The binder covered a mostly helical face of FliS, a flagellar secretion chaperone from Cellvibrionales. This surface combines a patch of leucines, a flat glycine-rich stretch and a rim of charged side chains.

The target sequence was: MKRRGAAGAYKKISEESLVETADSHELVSLLFRELFNSLSTAEDNFKTGDLVSMRNRITKASRILTGLQGGLDFEHGGEIAGNLAELYGYCIRRLLDSNSKGNVDGVIETKRLMLPIAEAWNTIKK

The starting design, a 91-residue minibinder with four helices, was: MSLFERMRQYKDPEIKKILRKIISKVEELLSGDFSDEETREKVEEIKRLLEKYFSGLEKKIEEDGDEEAKKEADRQRNNLMKIIGYVFLEQ

Predicted starting complex, target first:
């Protein structure tokens, strides 16, 4: 698995997609923050047995991931953007599975897989 | 001057102020619990601000006849509108 490639991909994409990534960095940062808030809230809802709220938060997390995936620049990001798109797609499928089954397994896995991506994004400077 | 540097210069303080307002409204929508109707209203305001932002940017670009910068601005507009649609709208 190319873990260090993911961190470098976001940094390299930002530097090469200059003005776009500089202006949108804050927007993408908000998306990452709200992704983790939604995933954590889904875990809390699971713990309290509130599956309706859990599913709503899973749906929100899926939409955020779809937005992050849509924001990838395949023309300038190359193989690294493709690897991120596959990871985001996998997380979306895991969330859908948890939503269908009424469990938290996909939520926990998505948090684990996305944490290093979000950390790499946060180290990118304007 | 590179495309990057030209795009940065086209985004003057007044245009950047609009972007900061957009970011603030997105943060509000992401962090709150709003009805579907309230969400649609807030999304439409965000879209209106995005159009104002890009219209201002494109005016400065057109004054220079900078075709490369215009293509880049069109790409950024489409990308940001797509992100907003995926995140907040059911469709």
């Amino acid at each position: 698995m190319k873990r260090r490639g993911a961190a470098g991909a976001y940094k390299k994409i930002s530097e090469e997609s200059l003005v776009e990534t500089a202006d949108s960095h804050e927007l993408v940062s908000l998306l990452f923050r709200e992704l983790f808030n939604s995933l954590s809230t889904a875990e809390d809802n699971f713990k309290t047995g509130d599956l309706v709220s859990m599913r709503n938060r899973i749906t929100k997390a899926s939409r955020i991931l779809t937005g992050l995936q849509g924001g990838l620049d395949f023309e300038h990001g190359g193989e690294i953007a493709g690897n991120l798109a596959e990871l985001y797609g996998y997380c979306i499928r895991r969330l859908l599975d948890s939503n269908s089954k009424g469990n938290v397994d996909g939520v926990i896995e998505t948090k684990r897989l996305m944490l290093p991506i979000a950390e790499a994004w946060n180290t990118i400077k304007k | 001057m590179s495309l990057f540097e030209r795009m940065r210069q086209y985004k003057d303080p007044e245009i950047k102020k609009i972007l900061r307002k957009i970011i603030s409204k997105v943060e509000e929508l992401l962090s709150g619990d709003f009805s579907d109707e309230e969400t649609r209203e807030k999304v439409e305001e965000i879209k209106r601000l995005l159009e104002k932002y890009f219209s201002g940017l494109e005016k400065k670009i057109e004054e220079d006849g900078d075709e490369e910068a215009k293509k880049e601005a069109d790409r950024q507009r489409n990308n940001l509108m797509k992100i907003i649609g995926y995140v907040f709208l059911e469709q």

All structures, and all judgments of whether a mutation raised, lowered or preserved binding, were computed rather than measured.

In the starting model, binder helix 2 lay across target Leu27, Leu30 and Leu31, while helix 4 reached target Ile64, Thr66 and Gly71. Binder Lys11, Leu19 and Tyr53 gathered around target Asp23. Each variant was made from the current lead, initially the starting design.

## Y53Q+Q76Y

Owing to Y53Q+Q76Y, the predicted complex weakened greatly. Binder Tyr53 in helix 3 had hydrogen-bonded to target Asp23, and Gln76 in helix 4 had rested against target Glu20. The variant had no reliable placement on the target. Glutamine may have fallen short of the aspartate, or the new ring may have crowded its neighbours.

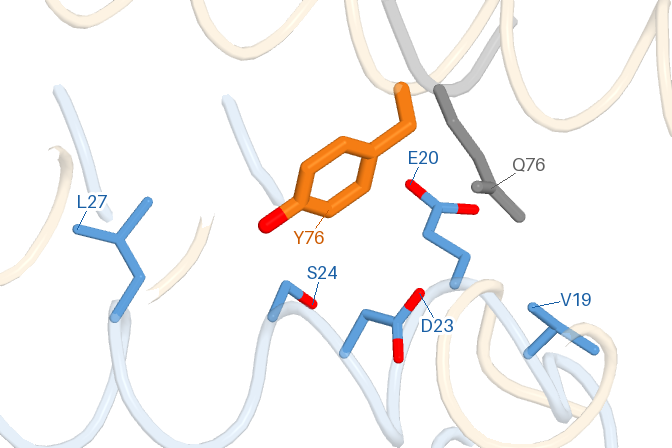
Q76Y, laid onto the earlier design's pose, with the old side chain gray, the new one orange and target residues, including Glu20, Asp23 and Ser24, blue. The close-ups each come from a single predicted structure, whose polar contacts are dashed; the text goes by what most predictions agree on, which may be fewer bonds.

## E27W

For predicted binding, E27W was harmful. In binder helix 2, Glu27 had touched target Leu30 and formed a salt bridge with target Arg33; tryptophan kept only the leucine contact. Farther away, binder Arg75 lost its bridge to target Asp73, although helix 4 gained some packing. A bulky aromatic probably suited this charged edge poorly.

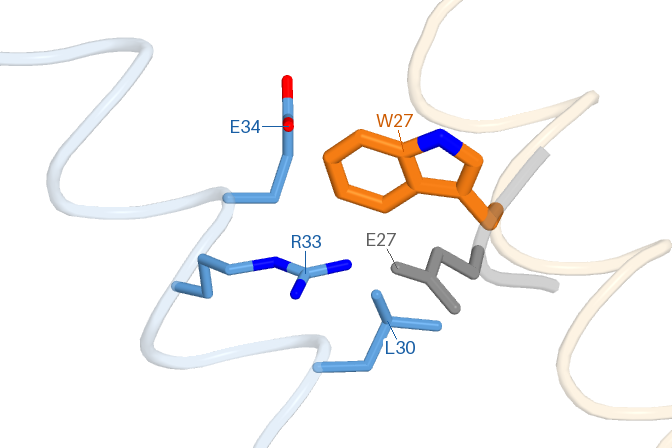
E27W beside target Leu30, Arg33 and Glu34.

## K11R+K82E

The modelled grip of the K11R+K82E variant loosened sharply. Binder Lys11, in a loop, had paired with target Asp23, whereas Lys82 in helix 4 had only grazed target Gly70. No dependable bound arrangement emerged. Arginine preserves the charge, so its broader head group or the charge reversal at position 82 could have been responsible.

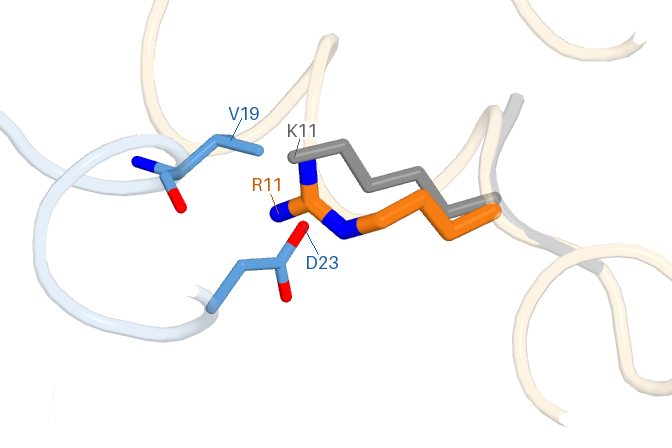
K11R, laid onto the earlier design's pose, near target Val19 and Asp23.

## Y86K

In the prediction, the Y86K variant seemed to bind about as strongly as the current lead, and it was not adopted. Tyr86 in binder helix 4 had lain against target Thr66. Lysine kept that contact and also reached target Gly70, suggesting that its methylene chain could stand in for the ring.

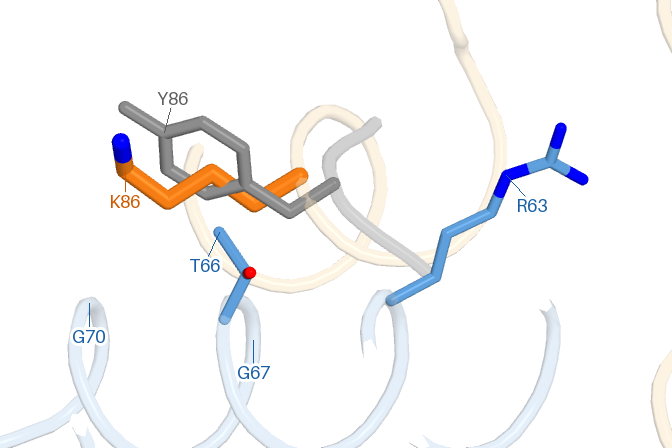
Y86K beside target Thr66, Gly67 and Gly70.

## E27T+L80F

The verdict on E27T+L80F was weaker predicted binding. Binder Thr27 still touched target Leu30 but could not form the bridge to Arg33. In helix 4, Leu80 had skimmed target Ser24 and Leu27, and phenylalanine settled against both, plus Asp23. Meanwhile, binder Val26 lost target Leu27, and binder Leu30 lost target Leu31. The ring may have gained its contacts at the expense of helix 2, though the mutations were not separated.

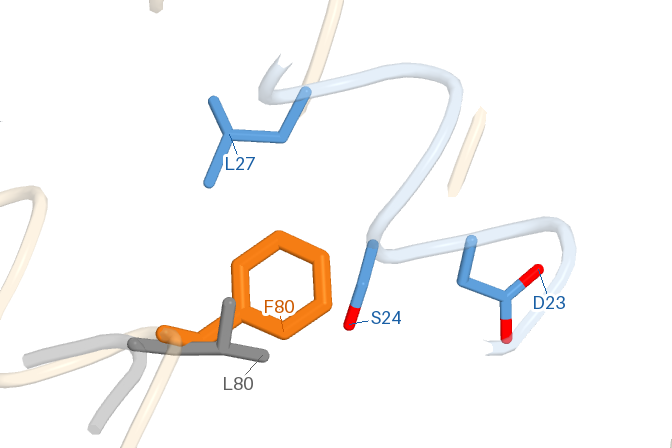
L80F beside target Asp23, Ser24 and Leu27.

## V26I+Y86F

With the current lead as the baseline, V26I+Y86F lowered computed affinity. Ile26 in binder helix 2 met target Leu27, as valine had, and Phe86 spread from target Thr66 onto Gly67 and Gly70. Binder Gln91 also picked up target Arg63. These contacts did not explain the decline.

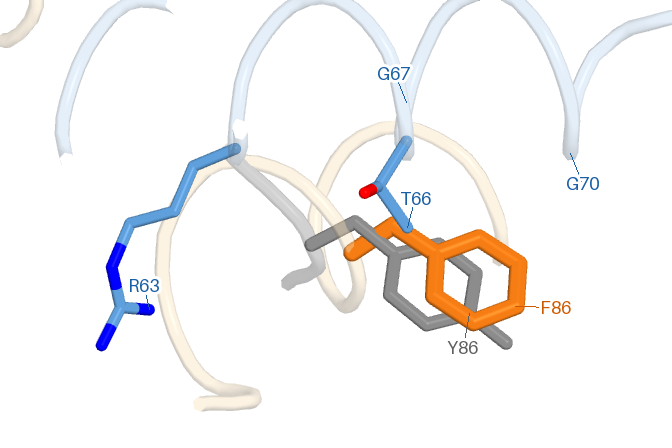
Y86F beside target Thr66, Gly67 and Gly70.

## E90T

After E90T, the predicted complex stayed about as strong as before, and the lead was unchanged. In the binder's terminal loop, glutamate and threonine alike only brushed target Arg63, so the negative charge apparently contributed little.

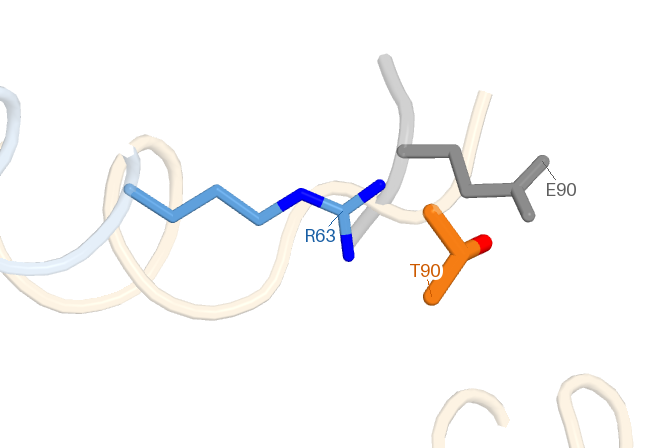
E90T near target Arg63.

## N79I+V87E

For modelled binding, N79I+V87E was very harmful. In binder helix 4, Asn79 had hardly reached target Gly70 and Gly71, while Val87 had nestled against target Leu31 and Ile64. The variant could not be placed with confidence. The likelier cause was V87E, since burying a carboxylate among hydrocarbon side chains strips away its water without offering a partner.

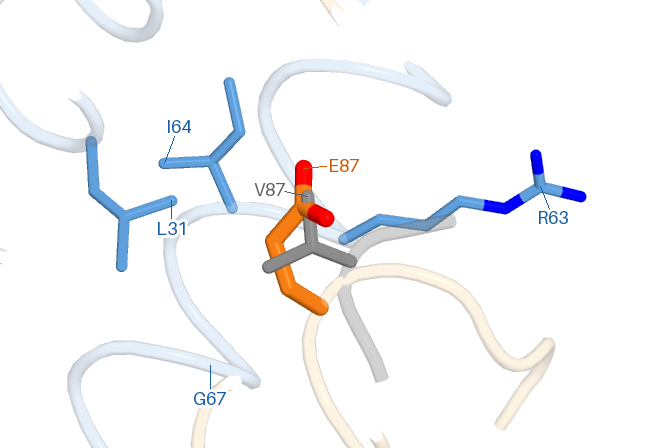
V87E beside target Leu31, Arg63 and Ile64.

## L30N

The predicted grip of the L30N variant loosened drastically. Binder Leu30 in helix 2 had fitted against target Leu30, Leu31 and Glu34, with a backbone hydrogen bond to target Lys60. With asparagine, no convincing complex formed. The two side chains are of similar size, so this single mutation pointed to a need for nonpolar packing.

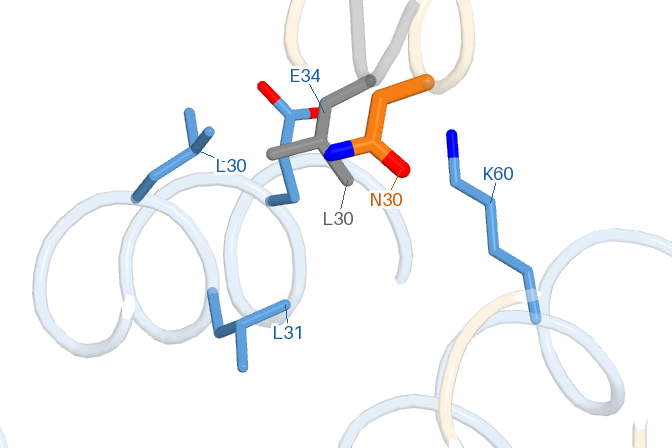
L30N among target Leu30, Leu31, Glu34 and Lys60.

## E27Q+K52E

The E27Q+K52E variant appeared, by computation, to bind about as strongly as the current lead, and was set aside. Binder Gln27 kept target Leu30 but gave up the bridge to Arg33. Position 52 in helix 3 had no persistent target contact in either form, and binder Phe4 gained target Glu20. The bridge therefore looked dispensable, and its loss alone probably did not explain the tryptophan and threonine results.

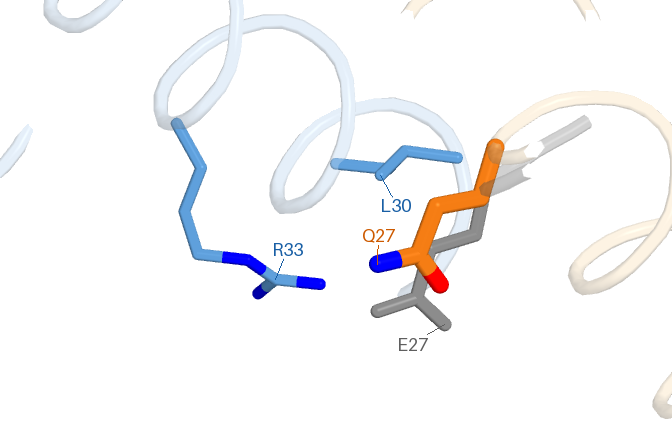
E27Q beside target Leu30 and Arg33.

## V26Q+L30F

The upshot of V26Q+L30F was far weaker predicted binding. Binder Val26 and Leu30 had together covered target Leu27, Leu30 and Leu31, but the variant's position was too uncertain to assign contacts. A polar amide on that greasy patch, a rigid ring in a leucine's space, or both could have spoiled the fit.

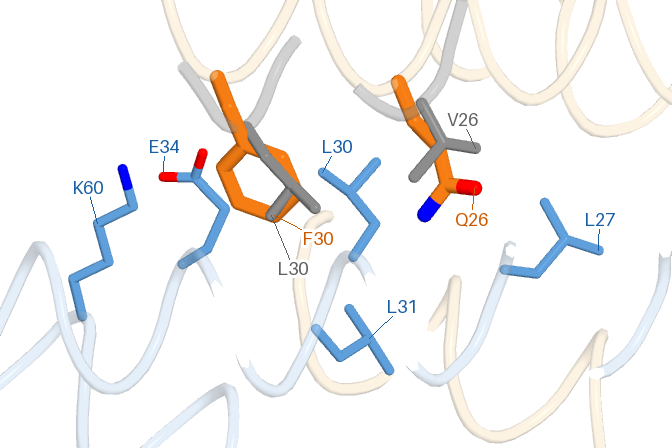
V26Q+L30F facing target Leu27, Leu30 and Leu31.

## L30E+E90L

Relative to the current lead, L30E+E90L greatly lowered predicted affinity. No trustworthy binding geometry remained. Binder position 90 had scarcely touched target Arg63 and had tolerated threonine, so suspicion fell on L30E, which would put a negative charge against the target's leucines and beside its Glu34.

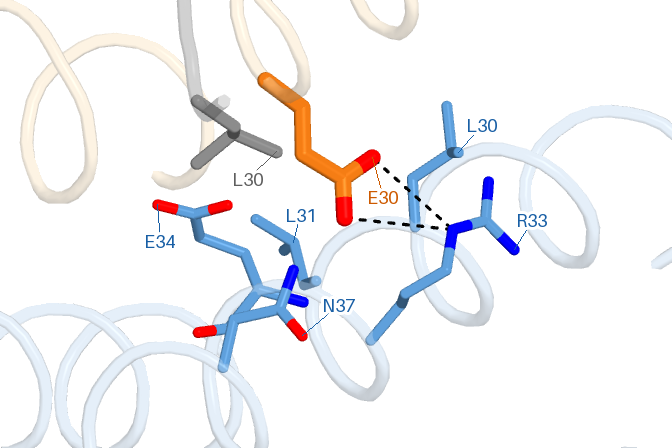
L30E near target Leu30, Leu31 and Glu34.

## L30Y+Y86W

Owing to L30Y+Y86W, the modelled complex weakened severely. Larger aromatics replaced the binder's leucine on the hydrophobic patch and its tyrosine on target Thr66, and the new contacts could not be established. Tryptophan may have contributed, but the result was consistent with position 30 needing leucine's shape as well as its hydrophobicity.

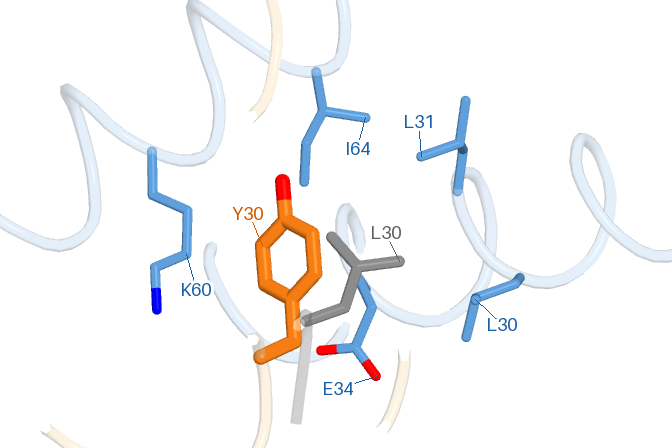
L30Y among target Leu30, Leu31, Glu34, Lys60 and Ile64.

## S31E

For predicted binding, S31E was beneficial, and this variant became the current lead. At the end of binder helix 2, Ser31 had grazed target Glu34; glutamate instead lightly touched target Lys60. The clearer gains lay elsewhere. Binder Gly32 made a backbone hydrogen bond to that lysine, binder Phe34 leaned on it, and binder Arg20 paired with target Glu26. The added charge may have drawn the adjoining loop toward the lysine.

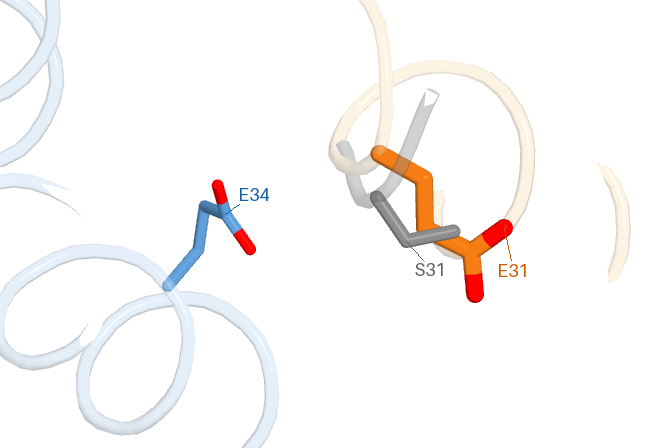
S31E near target Glu34.

## F4W+K16M

The computed grip of the F4W+K16M variant loosened. In binder helix 1, Phe4 had contacted target Leu18, whereas tryptophan sat on Val19. Position 16 in helix 2 made no lasting target contact either way. The recently gained contacts with target Glu26 and Lys60 disappeared, hinting at a wider shift that could not be assigned to either mutation.

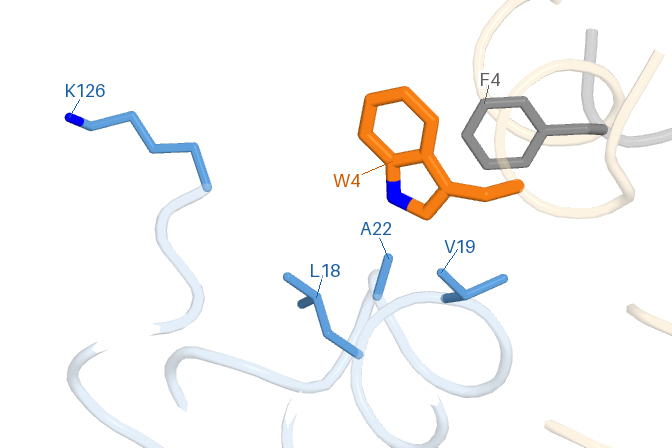
F4W beside target Leu18, Val19 and Ala22.

## L19K+N79I

The L19K+N79I variant seemed, in the prediction, to bind more strongly than the current lead, and replaced it. Leu19 in binder helix 2 had simply rested on target Asp23. Lysine kept that packing and added a salt bridge, plus hydrogen bonds to the backbone of target Ala22 and Asp23. Binder Ile79 settled onto target Gly71, which asparagine had only skimmed.

Both mutations made chemical sense: an amine complements an acidic loop, and glycine leaves room for a nonpolar side chain. Neither was tested alone. The gain came despite lost contacts with target Glu26 and Lys60, and despite binder Glu31 approaching the like-charged target Glu34.

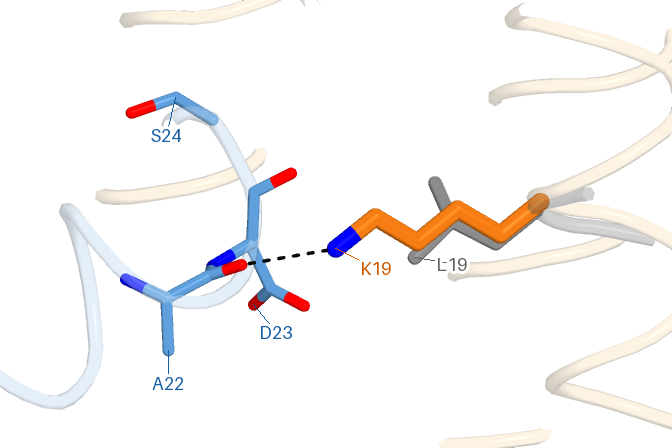
L19K beside target Ala22, Asp23 and Ser24.

## R75Y+I84L

The story with R75Y+I84L was much poorer predicted binding. Arg75 in binder helix 4 had formed salt bridges with target Glu20 and Asp73, while Ile84 had just reached target Leu27. The variant found no well-defined seat. Removing a positive charge from between two acids was a plausible cause, although altered branching at position 84 could also have mattered.

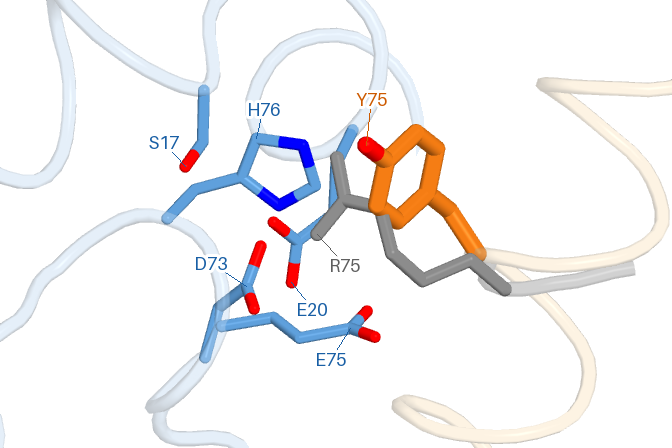
R75Y, laid onto the earlier design's pose, near target Glu20, Asp73 and His76.

## I23L+L80M

With the current lead as the baseline, I23L+L80M raised predicted affinity, and both mutations were carried forward. In binder helix 2, Leu23 retained isoleucine's contacts with target Glu26 and Leu27 and added target Leu30. Met80 extended from target Ser24 to Asp23 and Leu27. Binder Leu3, Phe4 and Phe54 also gained packing, while salt bridges from binder Glu31 to target Arg33 and binder Arg75 to target Glu20 were lost. Flexible methionine may have filled the space more gently than phenylalanine had, but the accompanying mutations differed.

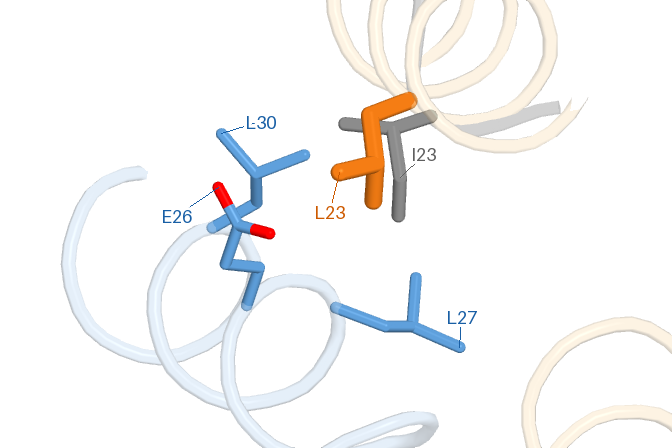
I23L beside target Glu26, Leu27 and Leu30.

## M7Y

With M7Y, the predicted complex remained about as strong as before, and the mutation was not kept. Met7 in binder helix 1 had made only glancing contact with target Asp23, whereas tyrosine pressed against it and formed a hydrogen bond. Perhaps the aspartate was already so well supplied with partners that another added little.

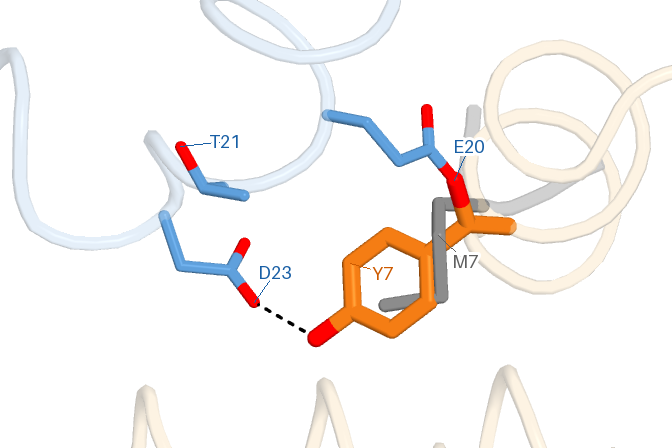
M7Y near target Glu20, Thr21 and Asp23.

## What this surface wants from a binder

The best design came from the I23L+L80M variant and carried L19K+I23L+S31E+N79I+L80M in all. It was predicted to bind far better than the starting design, with a confidently modelled interface.

Its sequence was: MSLFERMRQYKDPEIKKIKRKILSKVEELLEGDFSDEETREKVEEIKRLLEKYFSGLEKKIEEDGDEEAKKEADRQRNIMMKIIGYVFLEQ

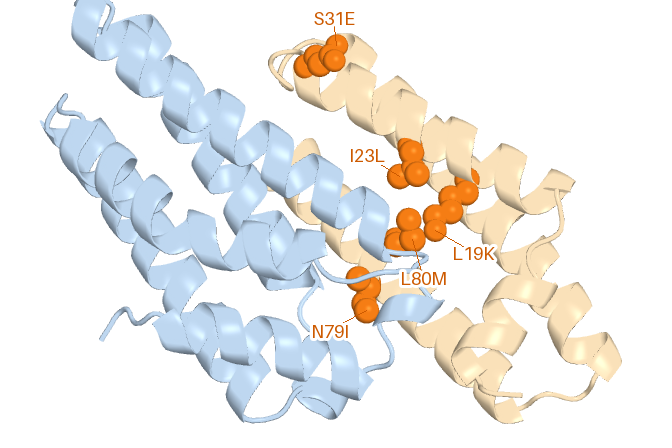
The final complex, with the target pale blue, the binder pale orange and the side chains that differ from the start as orange spheres.

The predictions favored an aliphatic centre, with binder Leu23, Val26, Leu30, Met80, Ile83, Ile84 and Val87 covering the target's leucine patch, and binder Ile79 on target Gly71. Around it they favored complementary polar groups: binder Lys11, Lys19 and Tyr53 at target Asp23, Gln76 at target Ser24, and Arg75 at target Asp73. Glutamate at binder position 31 was the only mutation to improve predicted binding on its own; most other preferences rested on paired mutations or modelled contacts.

The clearest thing to avoid was replacing binder Leu30, since every variant that did so fared far worse. More tentatively, the predictions disfavored polar residues at binder positions 26 and 87, and new aromatic bulk at 27, 75, 76 and 80. Positions 7, 86 and 90 allowed some freedom. Extra contacts alone did not ensure better predicted binding, and the designs that gained kept the centre aliphatic while matching charges at the rim.